The target is a fibronectin type-III domain-containing protein from Euteleosteomorpha, a group of bony fishes, and the sequence used here may be just one domain of it. The binder was a nanobody of 116 residues.

Target sequence: MDPPKEMTVSYATEDSVTISWLRPFAPFDYYKMSCQSARGPVDSVVIDNNVTNYTLSSLHSATEYEINLNAVRGSQESKSITTSVFTGLTSDPLLSFLTPYDPVLPQL

Starting nanobody: EVQLVESGGGQVETGGSLRLSCQASGSTSSIKLMAWFRQRPGKEREFVATISWYLGQITYGSSVKGRFTISRDNAKSTVYLQMNSLKPEDTAVYYCYADTRYGDSWGQGTQVTVSS

Modelled complex:
Amino acid sequence: MDPPKEMTVSYATEDSVTISWLRPFAPFDYYKMSCQSARGPVDSVVIDNNVTNYTLSSLHSATEYEINLNAVRGSQESKSITTSVFTGLTSDPLLSFLTPYDPVLPQL
Amino acid sequence: EVQLVESGGGQVETGGSLRLSCQASGSTSSIKLMAWFRQRPGKEREFVATISWYLGQITYGSSVKGRFTISRDNAKSTVYLQMNSLKPEDTAVYYCYADTRYGDSWGQGTQVTVSS
């Protein structure tokens, strides 16, 4: 079974991150998303199979998180896809275009 | 290892409420999330609600959103599912689930029956 596709960060604030992706081709029951800061514990959620975005809330500010996402069907799990995001000190909210999260932040 | 014990199932009329409990024991520090799943008659197991272990992220399945509420008591390692505005289609065996560092754990399930 194939993983989710093209995971991107579409919006981020000092304490939240919105992740977007494309559905797998194969049938599946739900997504699992995990996040972890450096040396922090892994936190996880189950996400309904009928959405392609999710907002992680209550994150620590100025912190880099590794986000993993995979699809689950019964006892089978797809491979994970991974992205990194930084919850920066400065919020630069998307106004009219929901400006995609600037990927330059992880390079600082 | 983590062991999960559900309670609170039973029979209720349409429009009624029930509260399920799931107590975790054993290596509970290994838990990454806890969740409720259900299996309706003739259907496969489906996602109902989750709560993440550290940050408290909460998600719901679309069929229960707005009617069910998941919550947690950290001191008791217990997760609850408050089910309101119950419908006959909510009739199912409800399973507690934990995703842990050592693998998945499932409870034995508790029957919920919603009569017309």

The site centered on the target strand running from Asp43 to Ile47, flanked by loop residues Pro41, Val42 and Asp48. Tyr30, Lys32 and Glu77 lay to one side of it, and the stretch from Tyr54 to Leu59 to the other. Numbering is sequential along each chain and follows no antibody scheme. All structures here were modeled, so every effect on binding is a prediction, not a measurement.

The first trial put asparagine in place of the binder's Gln57, a CDR2 residue that lay against target Val45, Leu56 and Ser57 and hydrogen-bonded to the backbone of that serine. The variant outperformed the starting design in silico and became the best design so far. Asn57 gave up Val45 but kept the other contacts, so the shorter amide may have made the same hydrogen bond with less flexibility to lose.

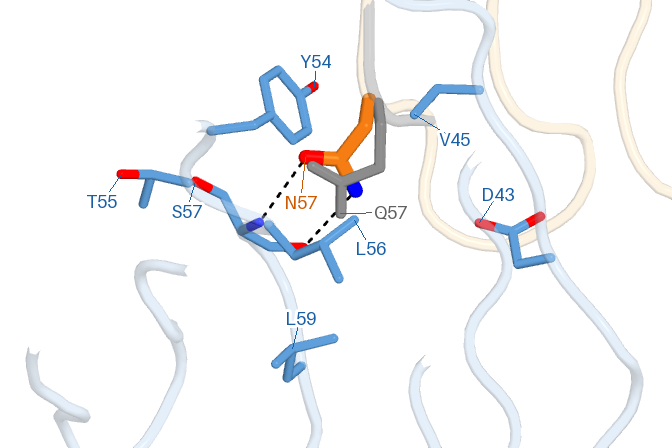
Asparagine (orange) in place of Gln57 (gray), with target residues including Val45, Leu56 and Ser57 in blue. These views use one predicted model apiece and draw its polar contacts as dashes; only those that persist from model to model count as bonds in the text.

Next came leucine in place of Thr50, in CDR2, which rested on target Val46. This design was predicted to bind far worse and was dropped. No reliable bound arrangement emerged, so the cause is uncertain, but there may have been too little room for leucine against the strand.

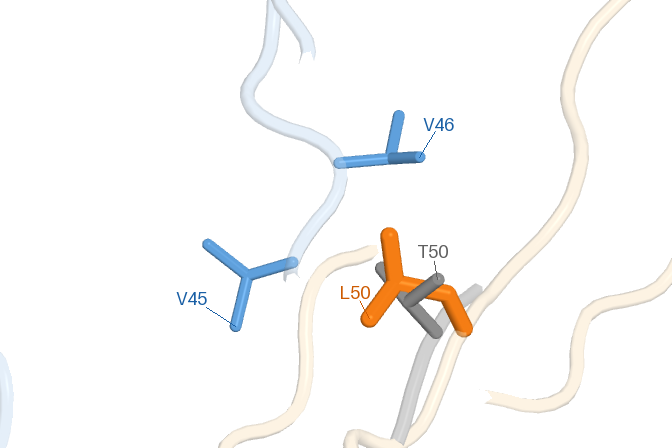
Leucine in place of Thr50, beside target Val45 and Val46.

The third trial tested asparagine in place of Asp99, a CDR3 residue that formed a salt bridge with target Lys32. It underperformed in silico, and aspartate stayed. Asn99 only grazed target Lys32 and Ser44. Because the two side chains are nearly the same size, the lost charge was the likely cause.

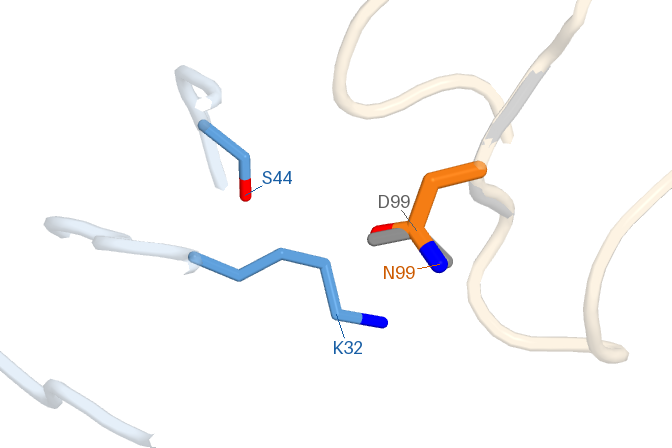
Asparagine in place of Asp99, with target Lys32 and Ser44.

The fourth trial combined serine in place of Leu33 with tyrosine in place of Thr59. The leucine, in CDR1, had covered target Ser44, Val45 and Val46, while the threonine, in CDR2, touched target Tyr54 and hydrogen-bonded to the backbone of Val46. The pair was predicted to bind better, and both mutations were carried forward.

Ser33 hydrogen-bonded to target Ser44, and Tyr59 spread across target Ile47, Asp48 and Tyr54. Elsewhere, the binder's Lys32 reached target Asp43, its Ile58 made a backbone hydrogen bond to target Tyr54, and its Asp99 bonded to target Ser44. A smaller residue over the strand and a broad ring at its end may have seated the nanobody more closely, though neither mutation can be credited alone.

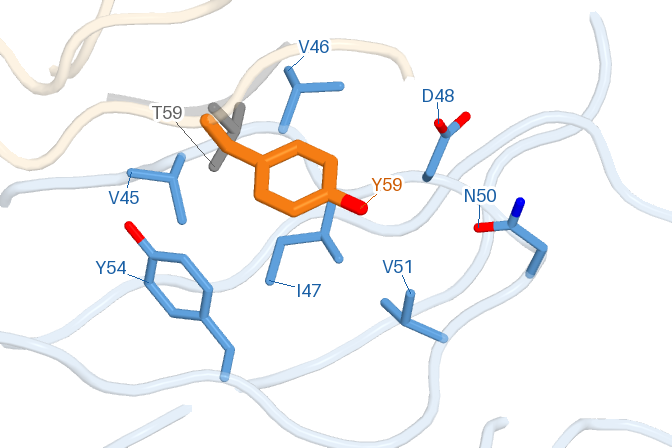
Tyrosine in place of Thr59, among target Ile47, Asp48 and Tyr54.

Two CDR2 mutations followed, histidine in place of Tyr54 and valine in place of Ile58. The binder's tyrosine sat on target Pro41 and Asp43, with a backbone hydrogen bond to the latter, and the isoleucine bonded through its backbone to target Tyr54. This variant outperformed the best design so far in silico and replaced it as the basis for further trials.

His54 and Val58 preserved those contacts, and the histidine added a hydrogen bond to target Asp43. The binder's Ser52 also settled against that aspartate, while its Trp53 lost a backbone bond to it. A compact ring that donates hydrogen bonds plausibly suits a carboxylate, but the valine may have contributed too.

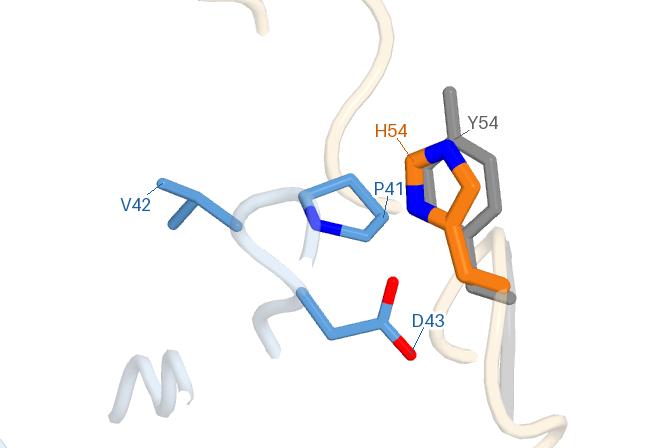
Histidine in place of the binder's Tyr54, with target Pro41, Val42 and Asp43.

The sixth trial placed arginine at the binder's Ser33, which bonded to target Ser44, and threonine at its Tyr59, which lay on target Ile47, Asp48 and Tyr54. Predicted binding was far worse, and neither mutation was kept. Modeling found no convincing complex. Threonine had been compatible with binding in the starting model, so suspicion falls more on the long arginine crowding the strand.

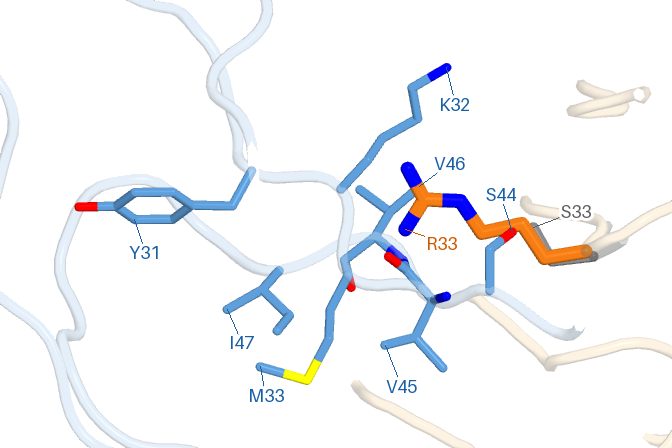
Arginine in place of Ser33, overlaid on the earlier design's pose near target Ser44, Val45 and Val46.

Aspartate in place of Ser52 was then paired with serine in place of Asp104. The original serine hydrogen-bonded to target Asp43, and the original aspartate, in CDR3, made a salt bridge with target Lys32 while lying near the like-charged Glu77. The variant underperformed by a wide margin in silico and was set aside. Asp52 brought a negative charge up against target Asp43, and Ser104 made no lasting contact. Repulsion is a likely explanation, although the salt bridge disappeared at the same time.

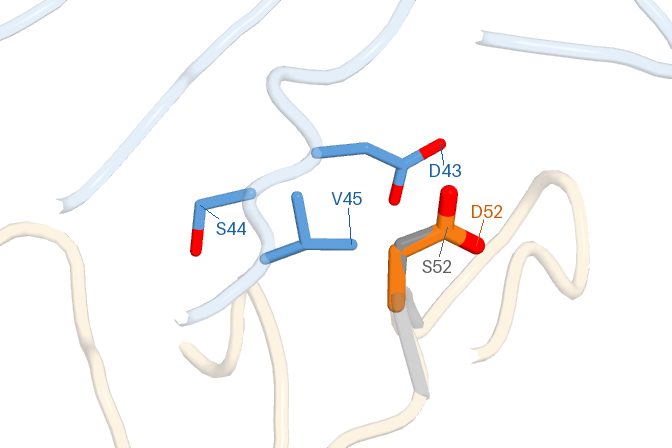
Aspartate in place of Ser52, near target Asp43, Ser44 and Val45.

The eighth trial tried glycine alone in place of Ser52, the hydrogen-bond partner of target Asp43. Predicted binding was about the same, and serine was retained. Gly52 hardly met the strand, and the binder's His54 lost its added bond to target Asp43, but Trp53 regained its backbone bond there. The serine hydroxyl therefore seemed dispensable, perhaps because the loop could compensate.

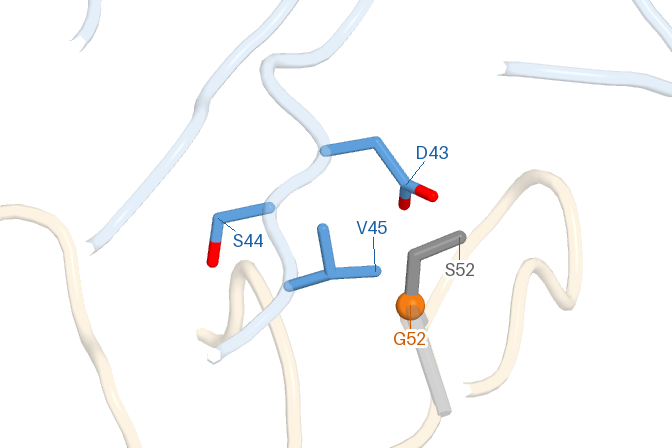
Glycine in place of Ser52, alongside target Asp43, Ser44 and Val45.

In CDR1, arginine was tried in place of the binder's Lys32, which lay on target Val42 and Asp43 and made a backbone-to-backbone hydrogen bond with Ser44. The two designs performed about equally in silico, so lysine stayed. Arg32 reproduced these contacts, as might be expected when a similar side chain is substituted and the hydrogen bond belongs to the main chain.

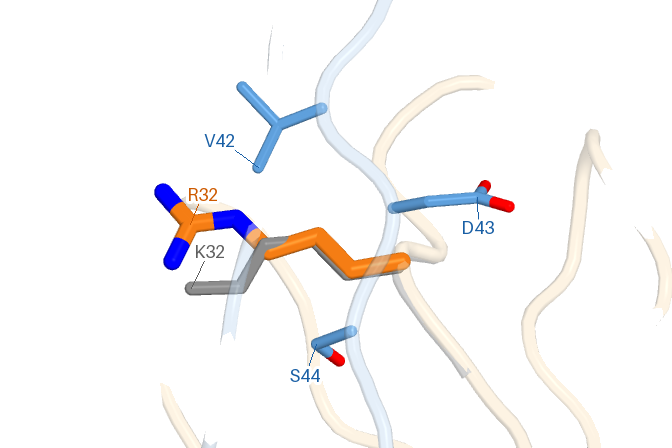
Arginine in place of the binder's Lys32, with target Val42, Asp43 and Ser44.

The tenth trial used threonine in place of Ser52 and tyrosine in place of Trp53. The serine bonded to target Asp43, which the tryptophan only brushed. The result was predicted to bind far worse and was discarded. Thr52 pressed on target Asp43 and Val45 without the hydrogen bond, and Tyr53 remained peripheral. The binder's Leu55 reached target Leu59, but its Asn57 left target Leu56 and its Val58 lost the bond to target Tyr54. Either mutation could have displaced CDR2.

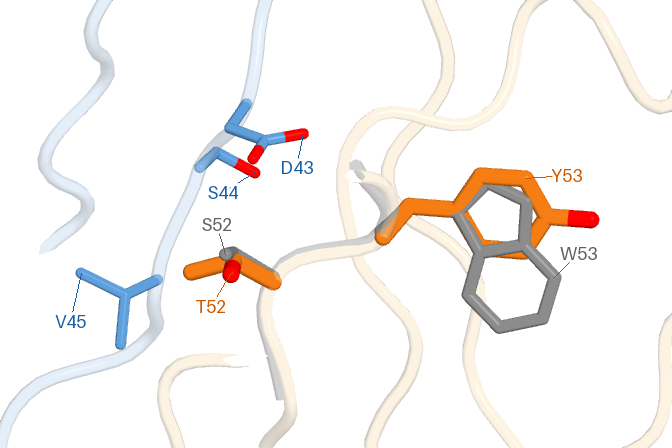
Threonine in place of Ser52 and tyrosine in place of Trp53, by target Asp43, Ser44 and Val45.

Phenylalanine in place of Asn57 came next, along with tyrosine in place of Asp99. The asparagine touched target Leu56 and bonded to the backbone of Ser57, and the aspartate engaged target Lys32 and Ser44. In silico this pair underperformed badly, and it was not kept. With no dependable pose there were no new contacts to read, but phenylalanine could not supply the amide's hydrogen bond, nor tyrosine the charge.

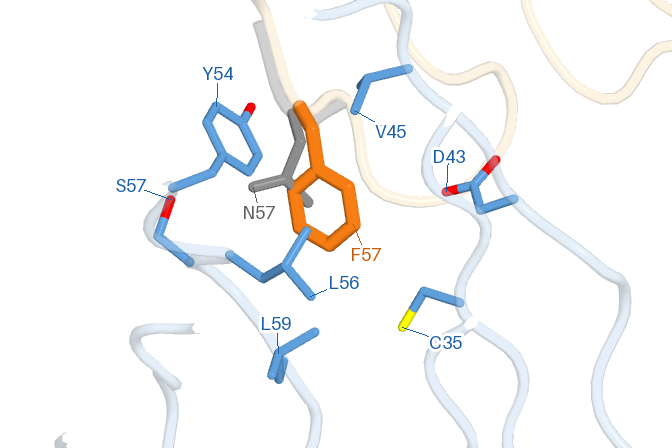
Phenylalanine in place of Asn57, near target Val45, Leu56 and Ser57.

The twelfth trial introduced tryptophan in place of Leu55 and threonine in place of Asp99. The leucine, in CDR2, lay on target Asp43 and bonded to it through the backbone, while the aspartate paired with target Lys32 and bonded to Ser44. The design was predicted to bind much worse and was rejected. Trp55 kept its hold on target Asp43 and extended to Cys35, Leu59 and Tyr65. Thr99 kept the Ser44 bond but not the salt bridge, a loss that may have outweighed the added surface, unless the large ring was itself harmful.

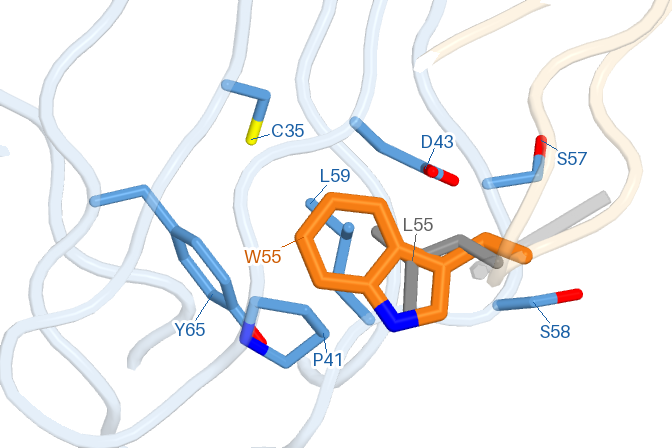
Tryptophan in place of Leu55, among target Cys35, Asp43, Leu59 and Tyr65.

Another trial put tyrosine in place of Leu55, on target Asp43, and glutamate in place of Asp99, opposite target Lys32. It underperformed in silico, leaving the best design so far unchanged. Tyr55 reached the same target patch as tryptophan had, and Glu99 preserved both the salt bridge and the Ser44 bond. These contacts do not explain the decline, though the retained charge may be why it was milder than in the preceding trial.

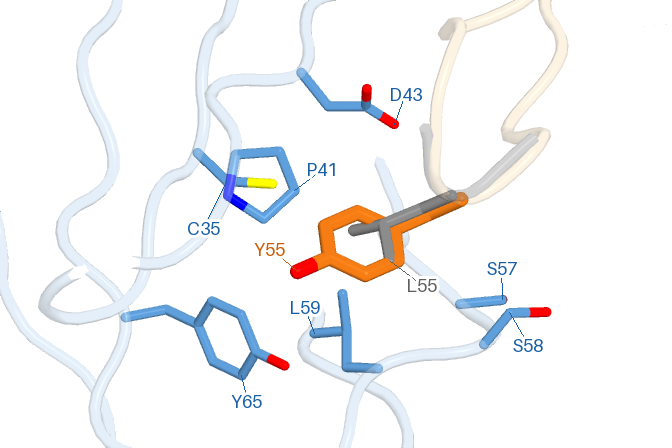
Tyrosine in place of Leu55, with target Cys35, Asp43, Leu59 and Tyr65.

The fourteenth trial tested tyrosine in place of Ile31, in CDR1, and glutamine in place of Tyr97, in CDR3. The isoleucine skimmed target Val42, and the original tyrosine lightly touched target Tyr30, Lys32 and Val46. Predicted binding scarcely changed, and the pair was not adopted. Tyr31 stayed marginal and Gln97 had no steady partner, suggesting that both positions mattered little. The binder's Ser62 gained a backbone bond to target Asp48, while its Ser33 eased off target Ser44 and its Asp104 lost the salt bridge.

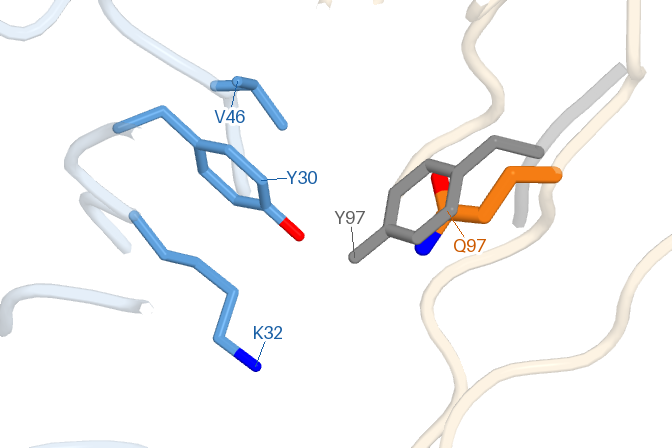
Glutamine in place of Tyr97, near target Tyr30, Lys32 and Val46.

Tyrosine was then tried in place of Asp104, which sat between target Lys32 and Glu77. It roughly matched the best design so far in silico and was not carried forward. Tyr104 made only glancing contact with target Ser75 and Glu77. Losing attraction and repulsion together may have canceled out, which also makes Asp52 the likelier culprit in the seventh trial.

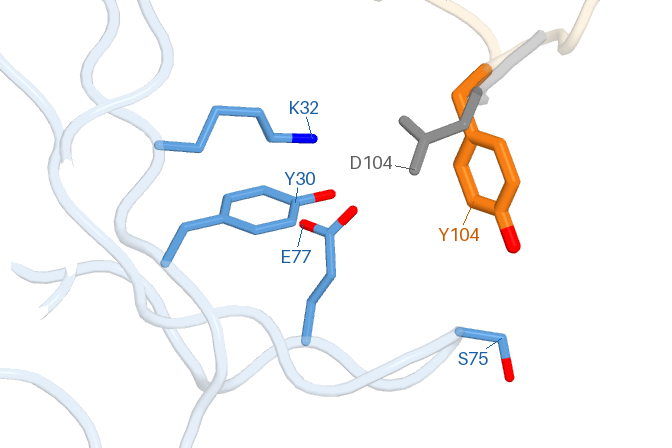
Tyrosine in place of Asp104, with target Lys32, Ser75 and Glu77.

The sixteenth trial paired arginine in place of Tyr59 with glutamate in place of Asp104. The tyrosine covered target Ile47, Asp48 and Tyr54, and the aspartate bridged to target Lys32. This design was predicted to bind far worse and was dropped. Arg59 formed a salt bridge with target Asp48 and still touched Tyr54, but left Ile47. Glu104 traded target Lys32 for a hydrogen bond to Tyr30 while staying near Glu77. The new ion pair perhaps could not make up for the lost ring, the remaining repulsion, or both.

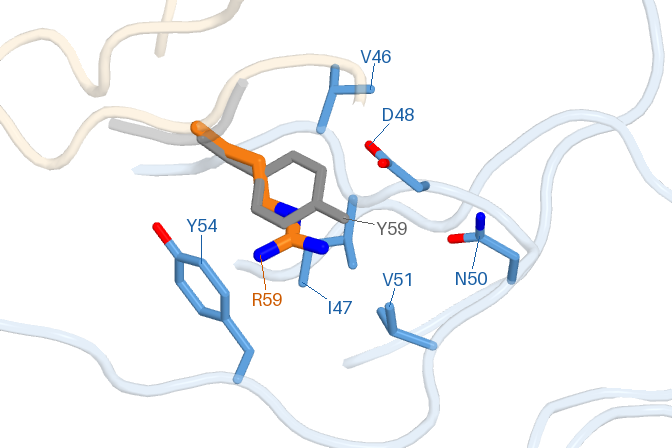
Arginine in place of Tyr59, facing target Ile47, Asp48 and Tyr54.

Threonine in place of Ser52 was also combined with tyrosine in place of Leu55, at two positions that both touched and bonded to target Asp43. The combination greatly underperformed in silico and was set aside. Both bonds survived, and Thr52 also pressed on target Ser44 and Val45, but the binder's Val58 lost its bond to target Tyr54. That loss accompanied both Thr52 variants, hinting that the extra methyl group pushed CDR2 out of position, though threonine was never tested alone.

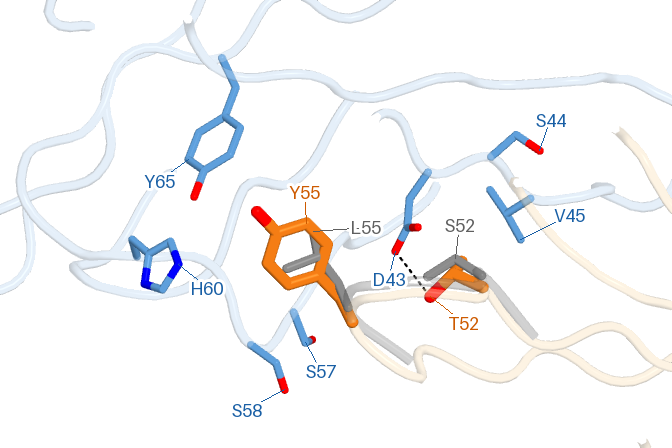
Threonine in place of Ser52 and tyrosine in place of Leu55, around target Asp43, Ser44 and Val45.

The eighteenth trial brought methionine in place of Thr50, which rested on target Val45 and Val46, and asparagine in place of Ile51, which just reached target Ser44. Binding was predicted to be much worse, and neither was kept. Met50 still met both valines, while Asn51 had no stable contact. The binder's Ser33, Ser52 and Asn57 all lost packing, although Trp53 regained its bond to target Asp43. As suspected with leucine, a larger residue at 50 may have held the chains apart, but replacing the isoleucine could also have unsettled the loop.

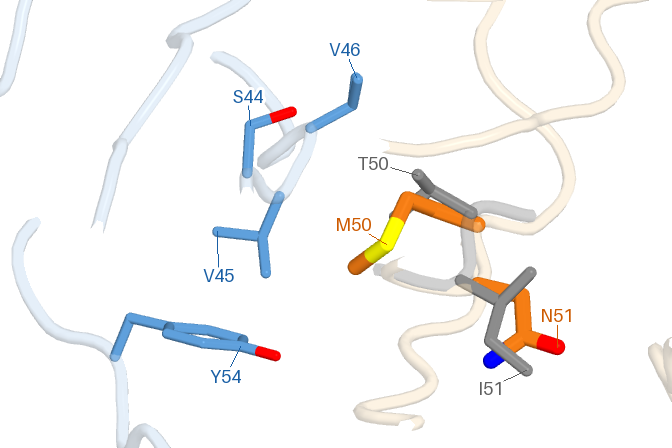
Methionine in place of Thr50 and asparagine in place of Ile51, near target Ser44, Val45 and Val46.

Asparagine in place of Ser52, which bonded to target Asp43, was tested with leucine in place of Trp53, which only grazed it. The variant underperformed severely in silico and was discarded. No trustworthy complex was obtained, but the result fitted the pattern that every design with something larger than serine at 52 fared poorly, always in company with another mutation.

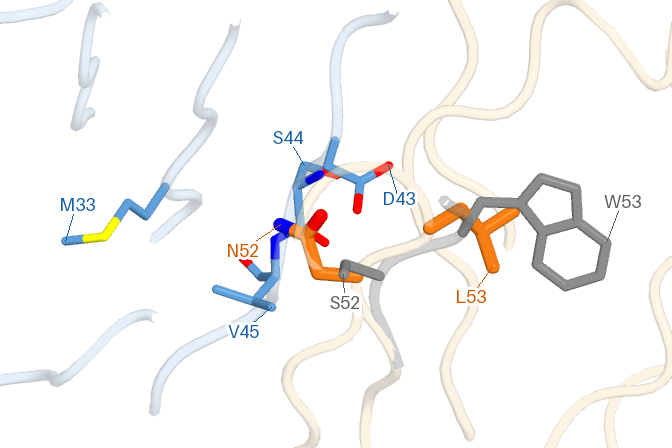
Asparagine in place of Ser52 and leucine in place of Trp53, overlaid on the earlier design's pose by target Asp43, Ser44 and Val45.

The best design overall was the one from the fifth trial, carrying Ser33, His54, Asn57, Val58 and Tyr59. It was predicted to bind far better than the starting nanobody, and its interface was modeled with confidence.

Final nanobody: EVQLVESGGGQVETGGSLRLSCQASGSTSSIKSMAWFRQRPGKEREFVATISWHLGNVYYGSSVKGRFTISRDNAKSTVYLQMNSLKPEDTAVYYCYADTRYGDSWGQGTQVTVSS

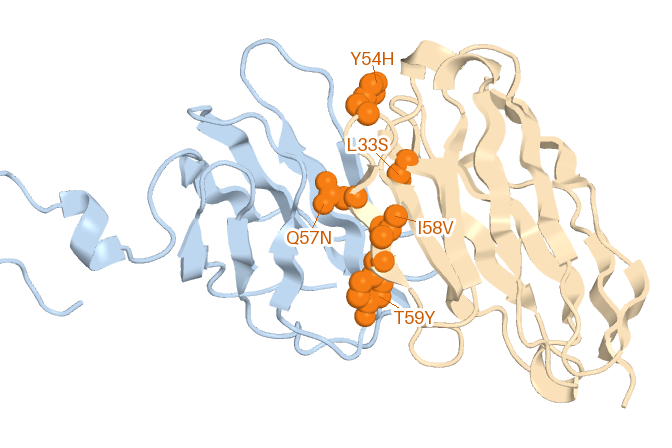
The final complex, with the target in pale blue, the binder in pale orange and the side chains that differ from the start as orange spheres.

For this target, the predictions favor a binder that fits closely along the strand from Asp43 to Ile47. Binder positions 32, 54 and 55 make backbone hydrogen bonds there, with lysine or arginine at 32, histidine at 54 and leucine at 55 as suitable side chains. The residues over the strand are best kept small: serine at 33, threonine at 50, and serine or glycine at 52. Further along, the models favor a short amide at 57 for the backbone of target Ser57, a backbone bond from 58 to target Tyr54, and tyrosine at 59 across target Ile47, Asp48 and Tyr54. Aspartate at 99 supplies the preferred partner for target Lys32, and the binder's framework Phe37 and Phe47, never varied, cover target Tyr30 and Val46. Binder positions 31, 97 and 104 appear more forgiving.

The predictions argue against bulk at binder positions 33, 50 and 52, a negative charge beside target Asp43, and removing the charge at 99. Large rings at 55 also appeared only in designs predicted to bind worse, even when they touched more of the target. Many of these lessons rest on paired mutations, so the firmest are asparagine at 57, aspartate over asparagine at 99, and threonine over leucine at 50.